The surface this binder covers is formed by a helix, the loop after it and the strands near the C-terminus of the target, threonylcarbamoyl-AMP synthase from an unclassified Bacteroidota organism.

Target sequence: MNEQIVNEISKCVQTLREGGFIIFPNEIGWCIGCYLTDTENVNKLAAGDYEFGSVLLEDEGKLGKYVKVLPDTIWDLIQFSTKPMILWLQGAVNLSPALITESGEAAFRIPKDEFTNVLLHKAGKPIYAALLPVQEQPAKTTSILNKPGFVVNLRLSQKANTDELVVMSLTPSGQISFLKK

Starting minibinder, 67 residues: MSEIKKVRIFYNGKEKEYEISPASLIYFILDNVADPGDKVSIKKDGDYIDVYINLKKDKIPLDEIEV

Backbone model:
């Protein structure tokens, strides 16, 4: 990863630490995100007209803080998929109520693209993110939703879209239901 | 590299055994049974991974499961 990209990630982390929003390239397209611990910002995104909102985690080992009972079999299978995946998991805890359905489910994603993976590592905390409804480079700004903002100045990968995105629900007993393929 | 697993696939009242990698199994599921309305249950039973497949009502049935 070159120095320019590393500098963009550093600006993202600085903006997140200031209680702001970032707009960044992701495997599913342009995403808007904030620290998961920033409840006001999370609530603004959850209330917004955005699709595919989910808690972004660096790896599956981070799920235990947010889900009471994890399926024990499926993880060995899911980790080998190269497709982006959003997992709706039951028994969600330690999240804003805005992210939890009436049945107690919340959405999680472990991103597979390098930019977001390094971003999560350097951020040191989970990020709540959703798809921004744009297909082109978003306009530069220092303010997003009346908070500090940063828009990453990189091109979106030609493969970054929702066509390969899998959305599924997983139960503690190992049942999988597909919502999008 | 993922290790070969013993898998039993239960579909349409039938059971078939396979020796496949986890990667091959997940791609089979994603390619064939991952439409909205499809359901898959995956459970460990000793040395086996048991996979129960229920396709949505109007989906064309699988003729033969190849892995």
């Amino acid at each position: 990863m070159n120095e320019q990209i590393v500098n963009e990630i550093s600006k993202c982390v600085q903006t997140l630490r200031e209680g702001g929003f970032i707009i960044f390239p992701n495997e599913i397209g342009w995403c808007i995100g904030c620290y998961l611990t920033d409840t006001e910002n999370v609530n603004k995104l959850a209330a917004g007209d955005y699709e595919f909102g989910s808690v972004l985690l660096e790896d599956e080992g981070k799920l235990g803080k947010y889900v009471k009972v994890l399926p024990d079999t499926i993880w060995d299978l899911i980790q080998f998929s190269t497709k982006p995946m959003i997992l709706w998991l039951q028994g969600a805890v330690n999240l804003s109520p805005a992210l939890i359905t009436e049945s107690g489910e919340a959405a999680f994603r472990i991103p597979k693209d390098e930019f977001t993976n390094v971003l999560l590592h350097k951020a040191g905390k989970p990020i709540y993110a959703a798809l921004l409804p744009v297909q082109e480079q978003p306009a530069k700004t220092t303010s997003i939703l009346n908070k500090p903002g940063f828009v990453v100045n990189l091109r979106l990968s030609q493969k970054a879209n929702t066509d390969e995105l899998v959305v599924m629900s997983l139960t503690p007993s190992g049942q999988i239901s597909f919502l999008k393929k | 590299m993922s290790e070969i697993k013993k898998v039993r696939i239960f579909y349409n009242g039938k059971e078939k055994e396979y020796e496949i990698s986890p990667a091959s199994l997940i791609y089979f599921i994603l390619d064939n049974v991952a439409d909205p309305g499809d359901k898959v249950s995956i459970k460990k039973d000793g040395d086996y991974i048991d996979v129960y497949i229920n396709l949505k009502k109007d989906k064309i049935p699988l003729d033969e499961i190849e892995v």

All structures and outcomes here are computed predictions about the interface, not measurements. Edits are always to the binder, and residues numbered above 67 are the target's. Each round modifies the running best, initially the starting design, which cannot be placed reliably on the target.

Round 1. Would N32K, P36E and K39E likely compromise the binder's hold on the target?

Prediction: Unlikely; the hold would probably tighten, and the edits are kept. The binder now settles into a defined position, with its loop residue Glu36 against the target's Leu179 and Lys180, and Glu39, in its third strand, against Ser177. Lys32 finds no lasting partner. Added negative charge may suit this lysine-bearing end of the target.

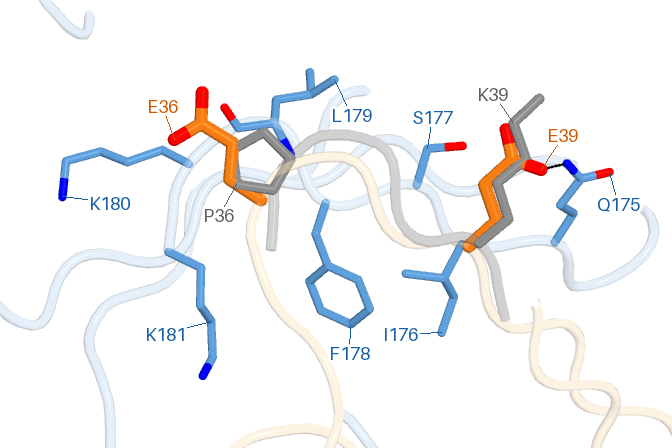
P36E and K39E beside target residues Gln175 to Lys181, with old side chains gray, new ones orange and the target blue. In every panel, a dashed line is a polar contact in that particular model; the text follows the consensus of the predictions, so the two can differ.

Round 2. If you tried P22I, I26V and A34P, what outcome would you anticipate?

Prediction: An improvement, which is carried forward. In the binder's helix, Ile22 reaches Asp76 as well as the Phe80 that proline touched, while Val26 retains isoleucine's contacts with Asp76, Leu77 and Phe80. Pro34 keeps alanine's contact with Phe178 and backbone hydrogen bond to Lys181. Better nonpolar packing and a stiffer loop could both contribute.

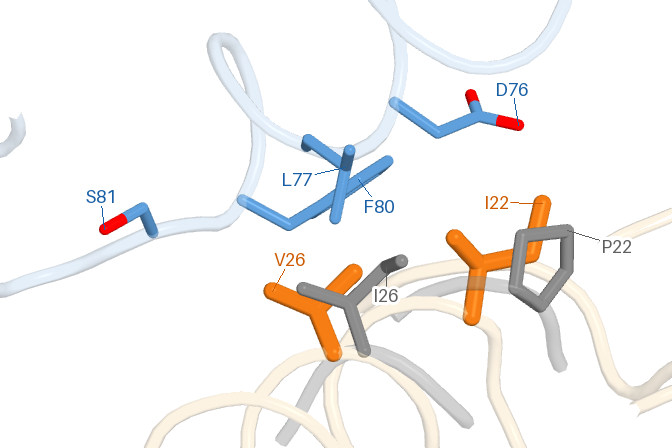
I26V and P22I with target Asp76, Leu77, Phe80 and Ser81.

Round 3. What is your verdict on I29L, D31N, D35K and K57D: a help, a hindrance or neither?

Prediction: A help, and all are adopted. Where isoleucine only grazed the target, Leu29 in the helix makes a backbone hydrogen bond to Lys181, as does Lys32 now. Asn31 trades aspartate's salt bridge with Lys83 for a hydrogen bond. Leu30 shifts from Met168 and Phe178 toward Met85 and loses its bond to Lys181. Positions 35 and 57 make little or no contact.

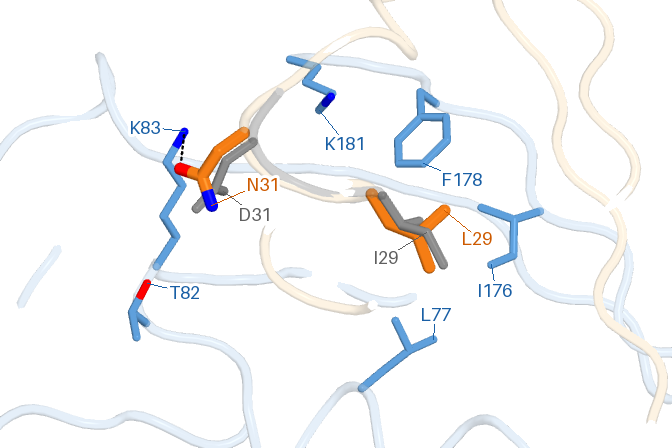
D31N and I29L with target residues including Lys83, Phe178 and Lys181.

Round 4. Should the K14E, I20A, D63K, V67L variant be considered a downgrade from the running best?

Prediction: No, an upgrade, and it takes over. None of these strand and loop positions steadily touches the target, before or after. The binder's unedited Lys44 gains a salt bridge with Asp76, so the benefit may be indirect.

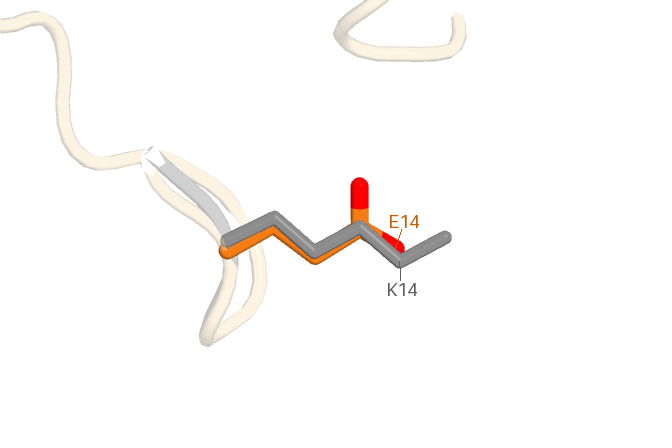
K14E, with no target residue near enough to draw.

Round 5. Do K32V, P34A and E36P favour or disfavour binding?

Prediction: They disfavour it and are dropped. Pro36 still meets Leu179 and Lys180, and Ala34 still meets Phe178, but positions 29, 32 and 34 lose their backbone bonds to Lys181. These bonds need no particular side chain, so a change in loop shape is a plausible cause.

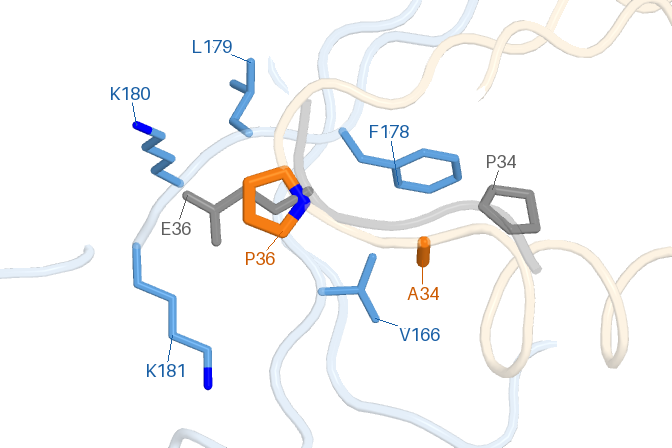
E36P and P34A with target Val166 and Phe178 to Lys181.

Round 6. Does the P34L, K35R, E36F variant hold onto the target as well as the running best?

Prediction: No, far less well, so it is discarded. Leu34 preserves proline's contacts and Arg35 stays peripheral, but Phe36 touches Leu179 without reaching Lys180. The binder's Val40 also leaves Phe178. Losing both proline's rigidity and an acid near a target lysine may explain the drop.

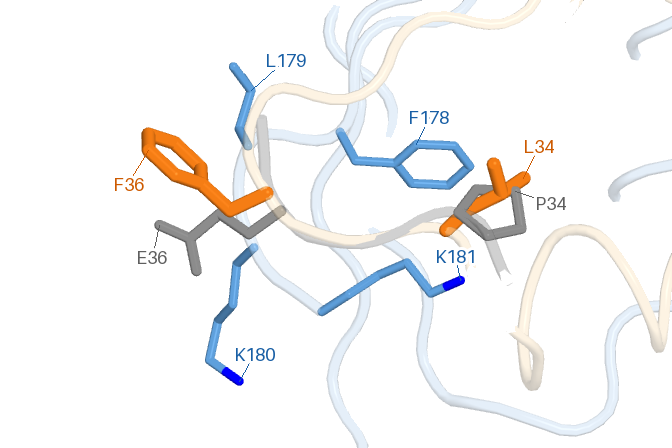
E36F and P34L with target Phe178 to Lys181.

Round 7. Would N31K, K35Y, S41F and I42S likely compromise the hold?

Prediction: Yes, severely, and the running best stands. No reliable binding position remains. Asn31 had bonded to Lys83, which a lysine might repel. Ile42, in the third strand, had rested against Thr73 and paired its backbone with Gly174, and serine offers much less nonpolar surface. Positions 35 and 41 had been marginal. Blame cannot be assigned to one edit.

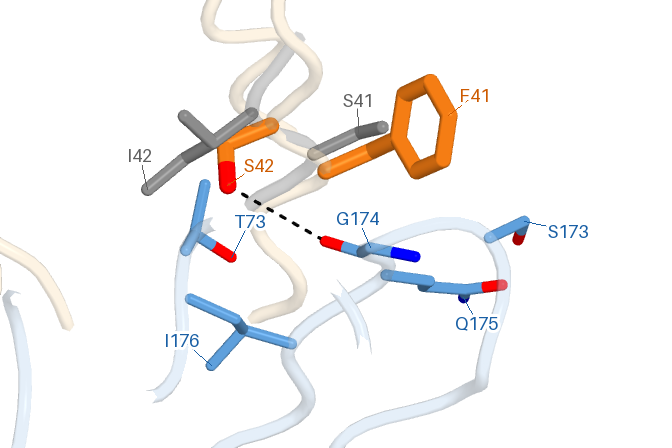
I42S and S41F with target Thr73 and Ser173 to Ile176.

Round 8. What would you anticipate from K35F, G37M, E39K and I42Y?

Prediction: A steep decline, so none is kept. Phe35 spreads across Phe178 to Lys181, and Tyr42 adds a hydrogen bond to Asp76. However, the backbone pairing of position 37 with Phe178 and of position 42 with Gly174 disappears, and Lys39 lacks glutamate's hydrogen bond to Gln175. The new side-chain contacts apparently cannot make up for a disrupted strand pairing.

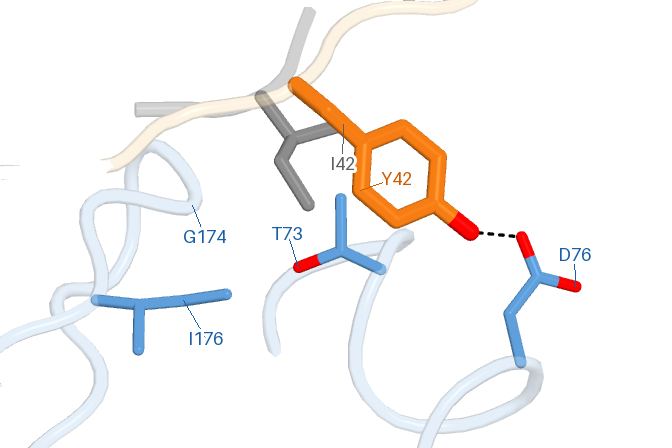
I42Y with target Thr73, Asp76, Gly174 and Ile176.

Round 9. Are Y18F and P34A a help, a hindrance or neither?

Prediction: A hindrance, and they are set aside. Position 18, in the second strand, stays clear of the target. Ala34 touches Phe178, but it and Leu29 lose their backbone bonds to Lys181, as in round 5. The repetition suggests that proline helps shape this loop, although neither round changes it alone.

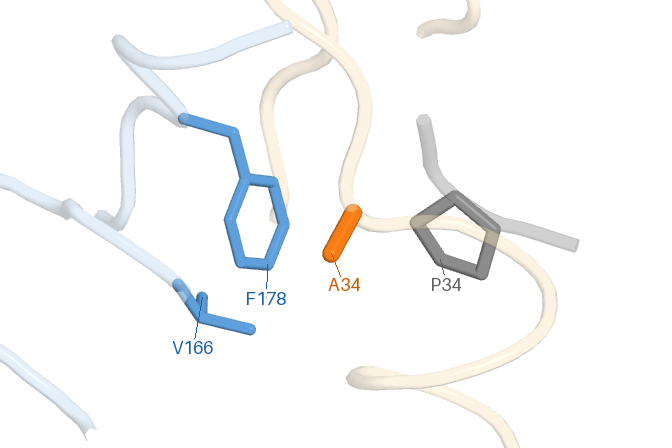
P34A with target Val166 and Phe178, the old binder laid onto the new pose.

Round 10. Is the F28D, L30E, P34Y variant a downgrade?

Prediction: Yes, a large one, and it is rejected. Glu30 gains hydrogen bonds to Ser81 and Thr82 but abandons Met85 and Val166, which suit leucine's nonpolar side chain. Tyr34 loses the bond to Lys181, and Asp28 loses phenylalanine's faint contact there. The new polar bonds probably fail to repay these losses.

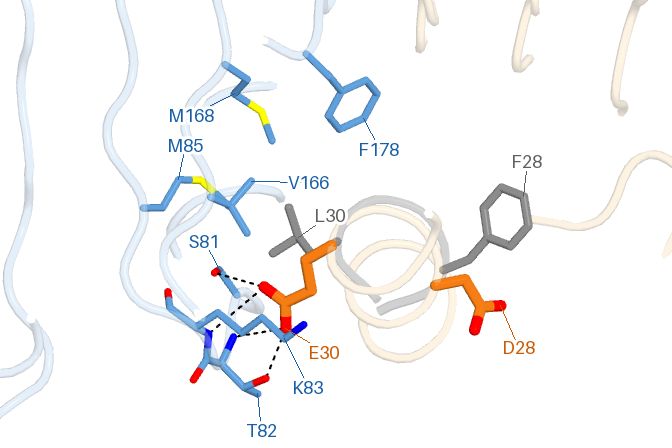
L30E and F28D with target residues including Ser81, Thr82, Met85 and Val166.

Round 11. Comment on whether V26A, F28I, L30Y and E39P favour binding.

Prediction: They strongly disfavour it and go no further. The binder again lacks a dependable position. Alanine offers less than valine to Leu77 and Phe80, tyrosine may crowd Leu30's site, and proline both removes Glu39's bond to Gln175 and fits strands poorly. Any of these could matter, as could the change at peripheral position 28.

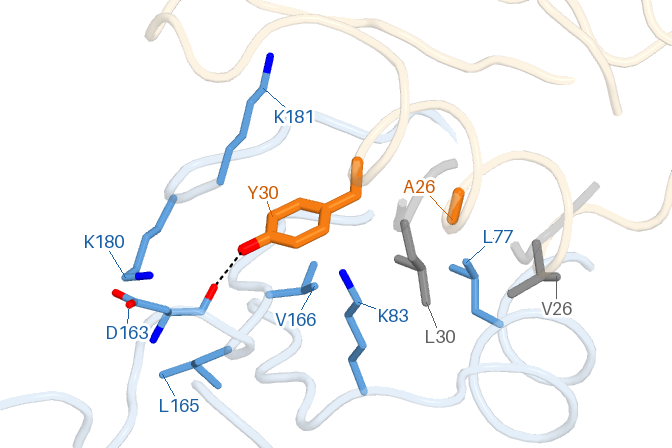
L30Y and V26A with target residues including Leu77, Lys83 and Val166.

Round 12. With L29I, K32E and E36M, does the binder hold on as well as before?

Prediction: No, much less well, and the edits are abandoned. Ile29 and Glu32 lose the backbone bonds to Lys181, while Met36 lets go of Leu179 and Lys180. The Gly37 pairing with Phe178 and the Lys44 salt bridge also vanish, suggesting a disturbance well beyond the edited side chains.

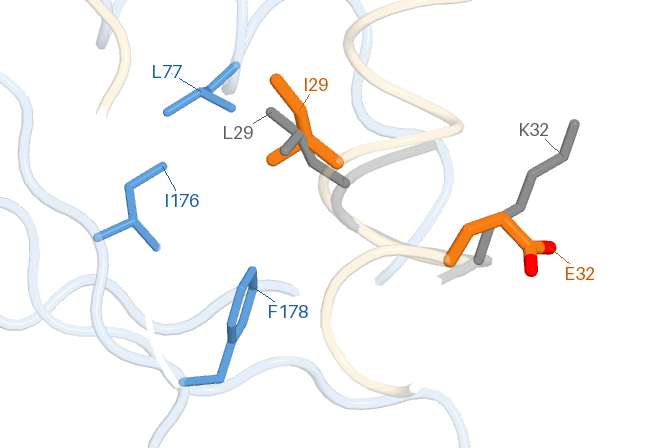
L29I and K32E with target Leu77, Ile176 and Phe178.

Round 13. Would Y18Q and P61T likely weaken the hold?

Prediction: Unlikely; it would probably tighten, and this becomes the running best. Neither the strand position 18 nor the loop position 61 has a steady target contact in either design. Leu29 gains contact with Phe178 while Leu30 loses Met85, an exchange that does not clearly explain the improvement.

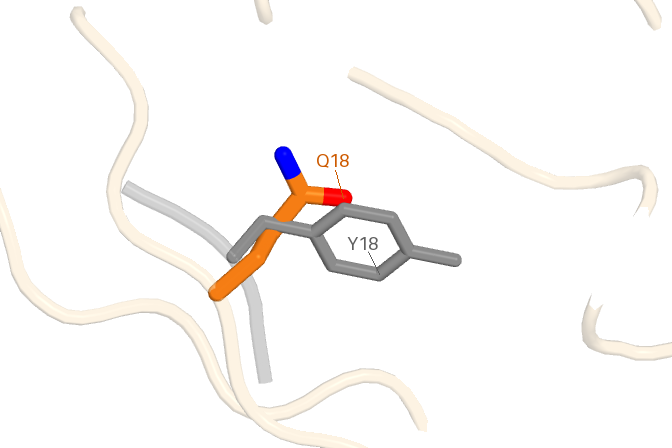
Y18Q, with no target residue within drawing range.

Round 14. If you tried A23L and L29F, what would you expect?

Prediction: A sharp decline, leaving the running best unchanged. Leu23 touches Phe80 as alanine did, but the binder's Ser2 loses that contact. Phe29 keeps the backbone bond to Lys181 yet no longer rests against Phe178. This helix face may have little room for larger side chains.

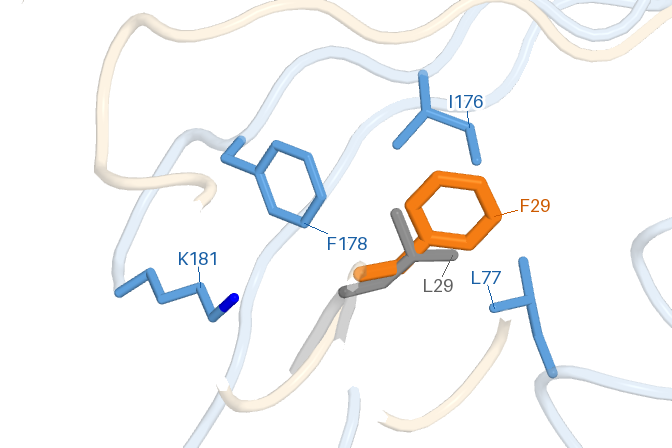
L29F with target Leu77, Ile176, Phe178 and Lys181.

Round 15. Could you give a verdict on E36P, K43N and L62I?

Prediction: A hindrance, so they are not retained. Pro36 touches Leu179 and Lys180 just as glutamate did, Asn43 loses a glancing contact with Ser173, and position 62 stays off the interface. The contacts explain little, though losing negative charge near Lys180 would fit every replacement of Glu36.

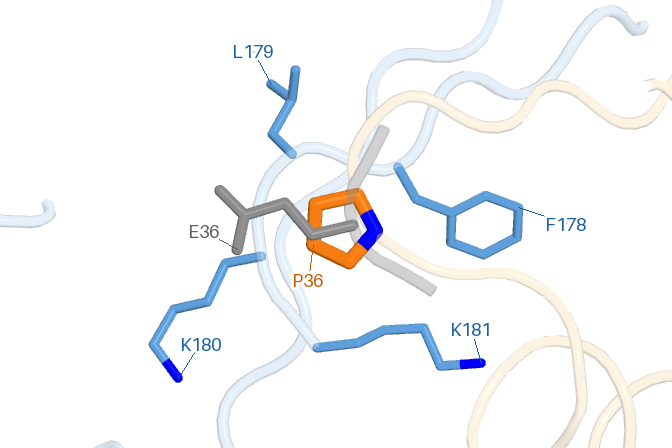
E36P with target Phe178 to Lys181.

Round 16. Should L30Q, K32H, D38F and S41A be considered a downgrade?

Prediction: Yes, a major one, and they are declined. Gln30 keeps leucine's contacts and adds a hydrogen bond to Ser81, while Ala41 remains marginal. But Phe38 loses aspartate's backbone pairing with Phe178, His32 loses the bond to Lys181, and Leu29 parts from both. These losses probably outweigh the gain.

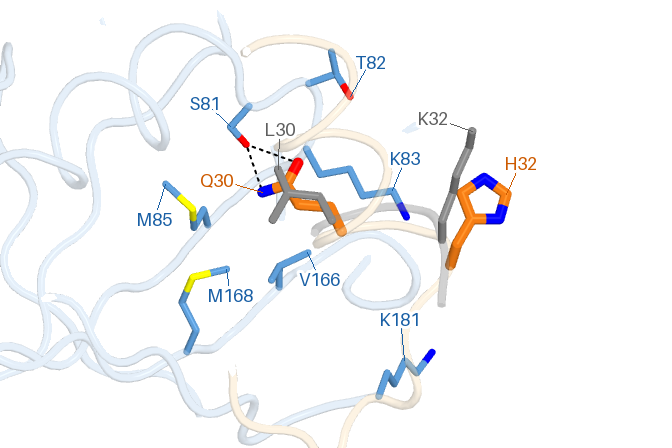
L30Q and K32H with target residues including Ser81, Lys83, Val166 and Lys181.

The best design overall comes from round 13 and includes the edits of rounds 1 to 4. Its predicted binding is far better than the start's, with a confidently modelled interface.

Final sequence: MSEIKKVRIFYNGEEKEQEASIASLVYFLLNKVPKEGDEVSIKKDGDYIDVYINLKDDKITLKEIEL

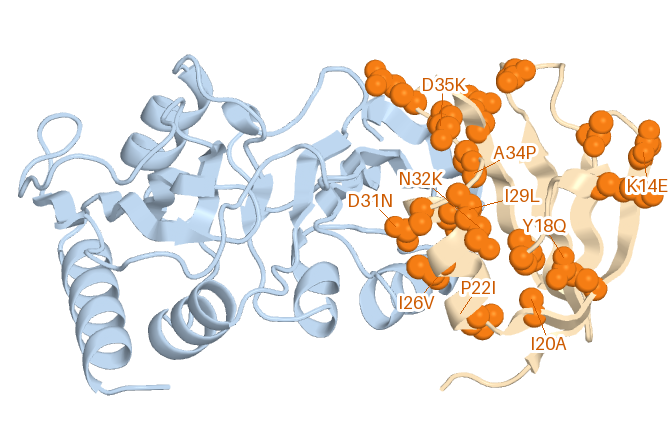
The final complex, target pale blue and binder pale orange, with side chains that differ from the start as orange spheres.

The predictions favour a binder that grips this target with both a helix and a strand, though edits always came in groups and individual preferences are inferred. On the helix, they favour nonpolar Ile22, Ala23 and Val26 around the target's Phe80, Leu29 against Phe178, Leu30 against Ser81 and Val166, and Asn31 hydrogen bonding to Thr82 and Lys83. In the loop, they favour Lys32 and Pro34 with backbone bonds to Lys181, and acidic Glu36 beside Lys180. In the strand, Gly37, Asp38, Val40 and Ile42 pair their backbones with the target's Phe178, Ile176 and Gly174, while Glu39 bonds to Gln175.

The changes to avoid, by these predictions, are replacing Pro34 or Glu36, putting isoleucine or phenylalanine at 29, putting polar or aromatic residues at 30, and adding bulk or proline to the pairing strand. Extra side-chain contacts are not expected to help when they come at the cost of the backbone hydrogen bonds.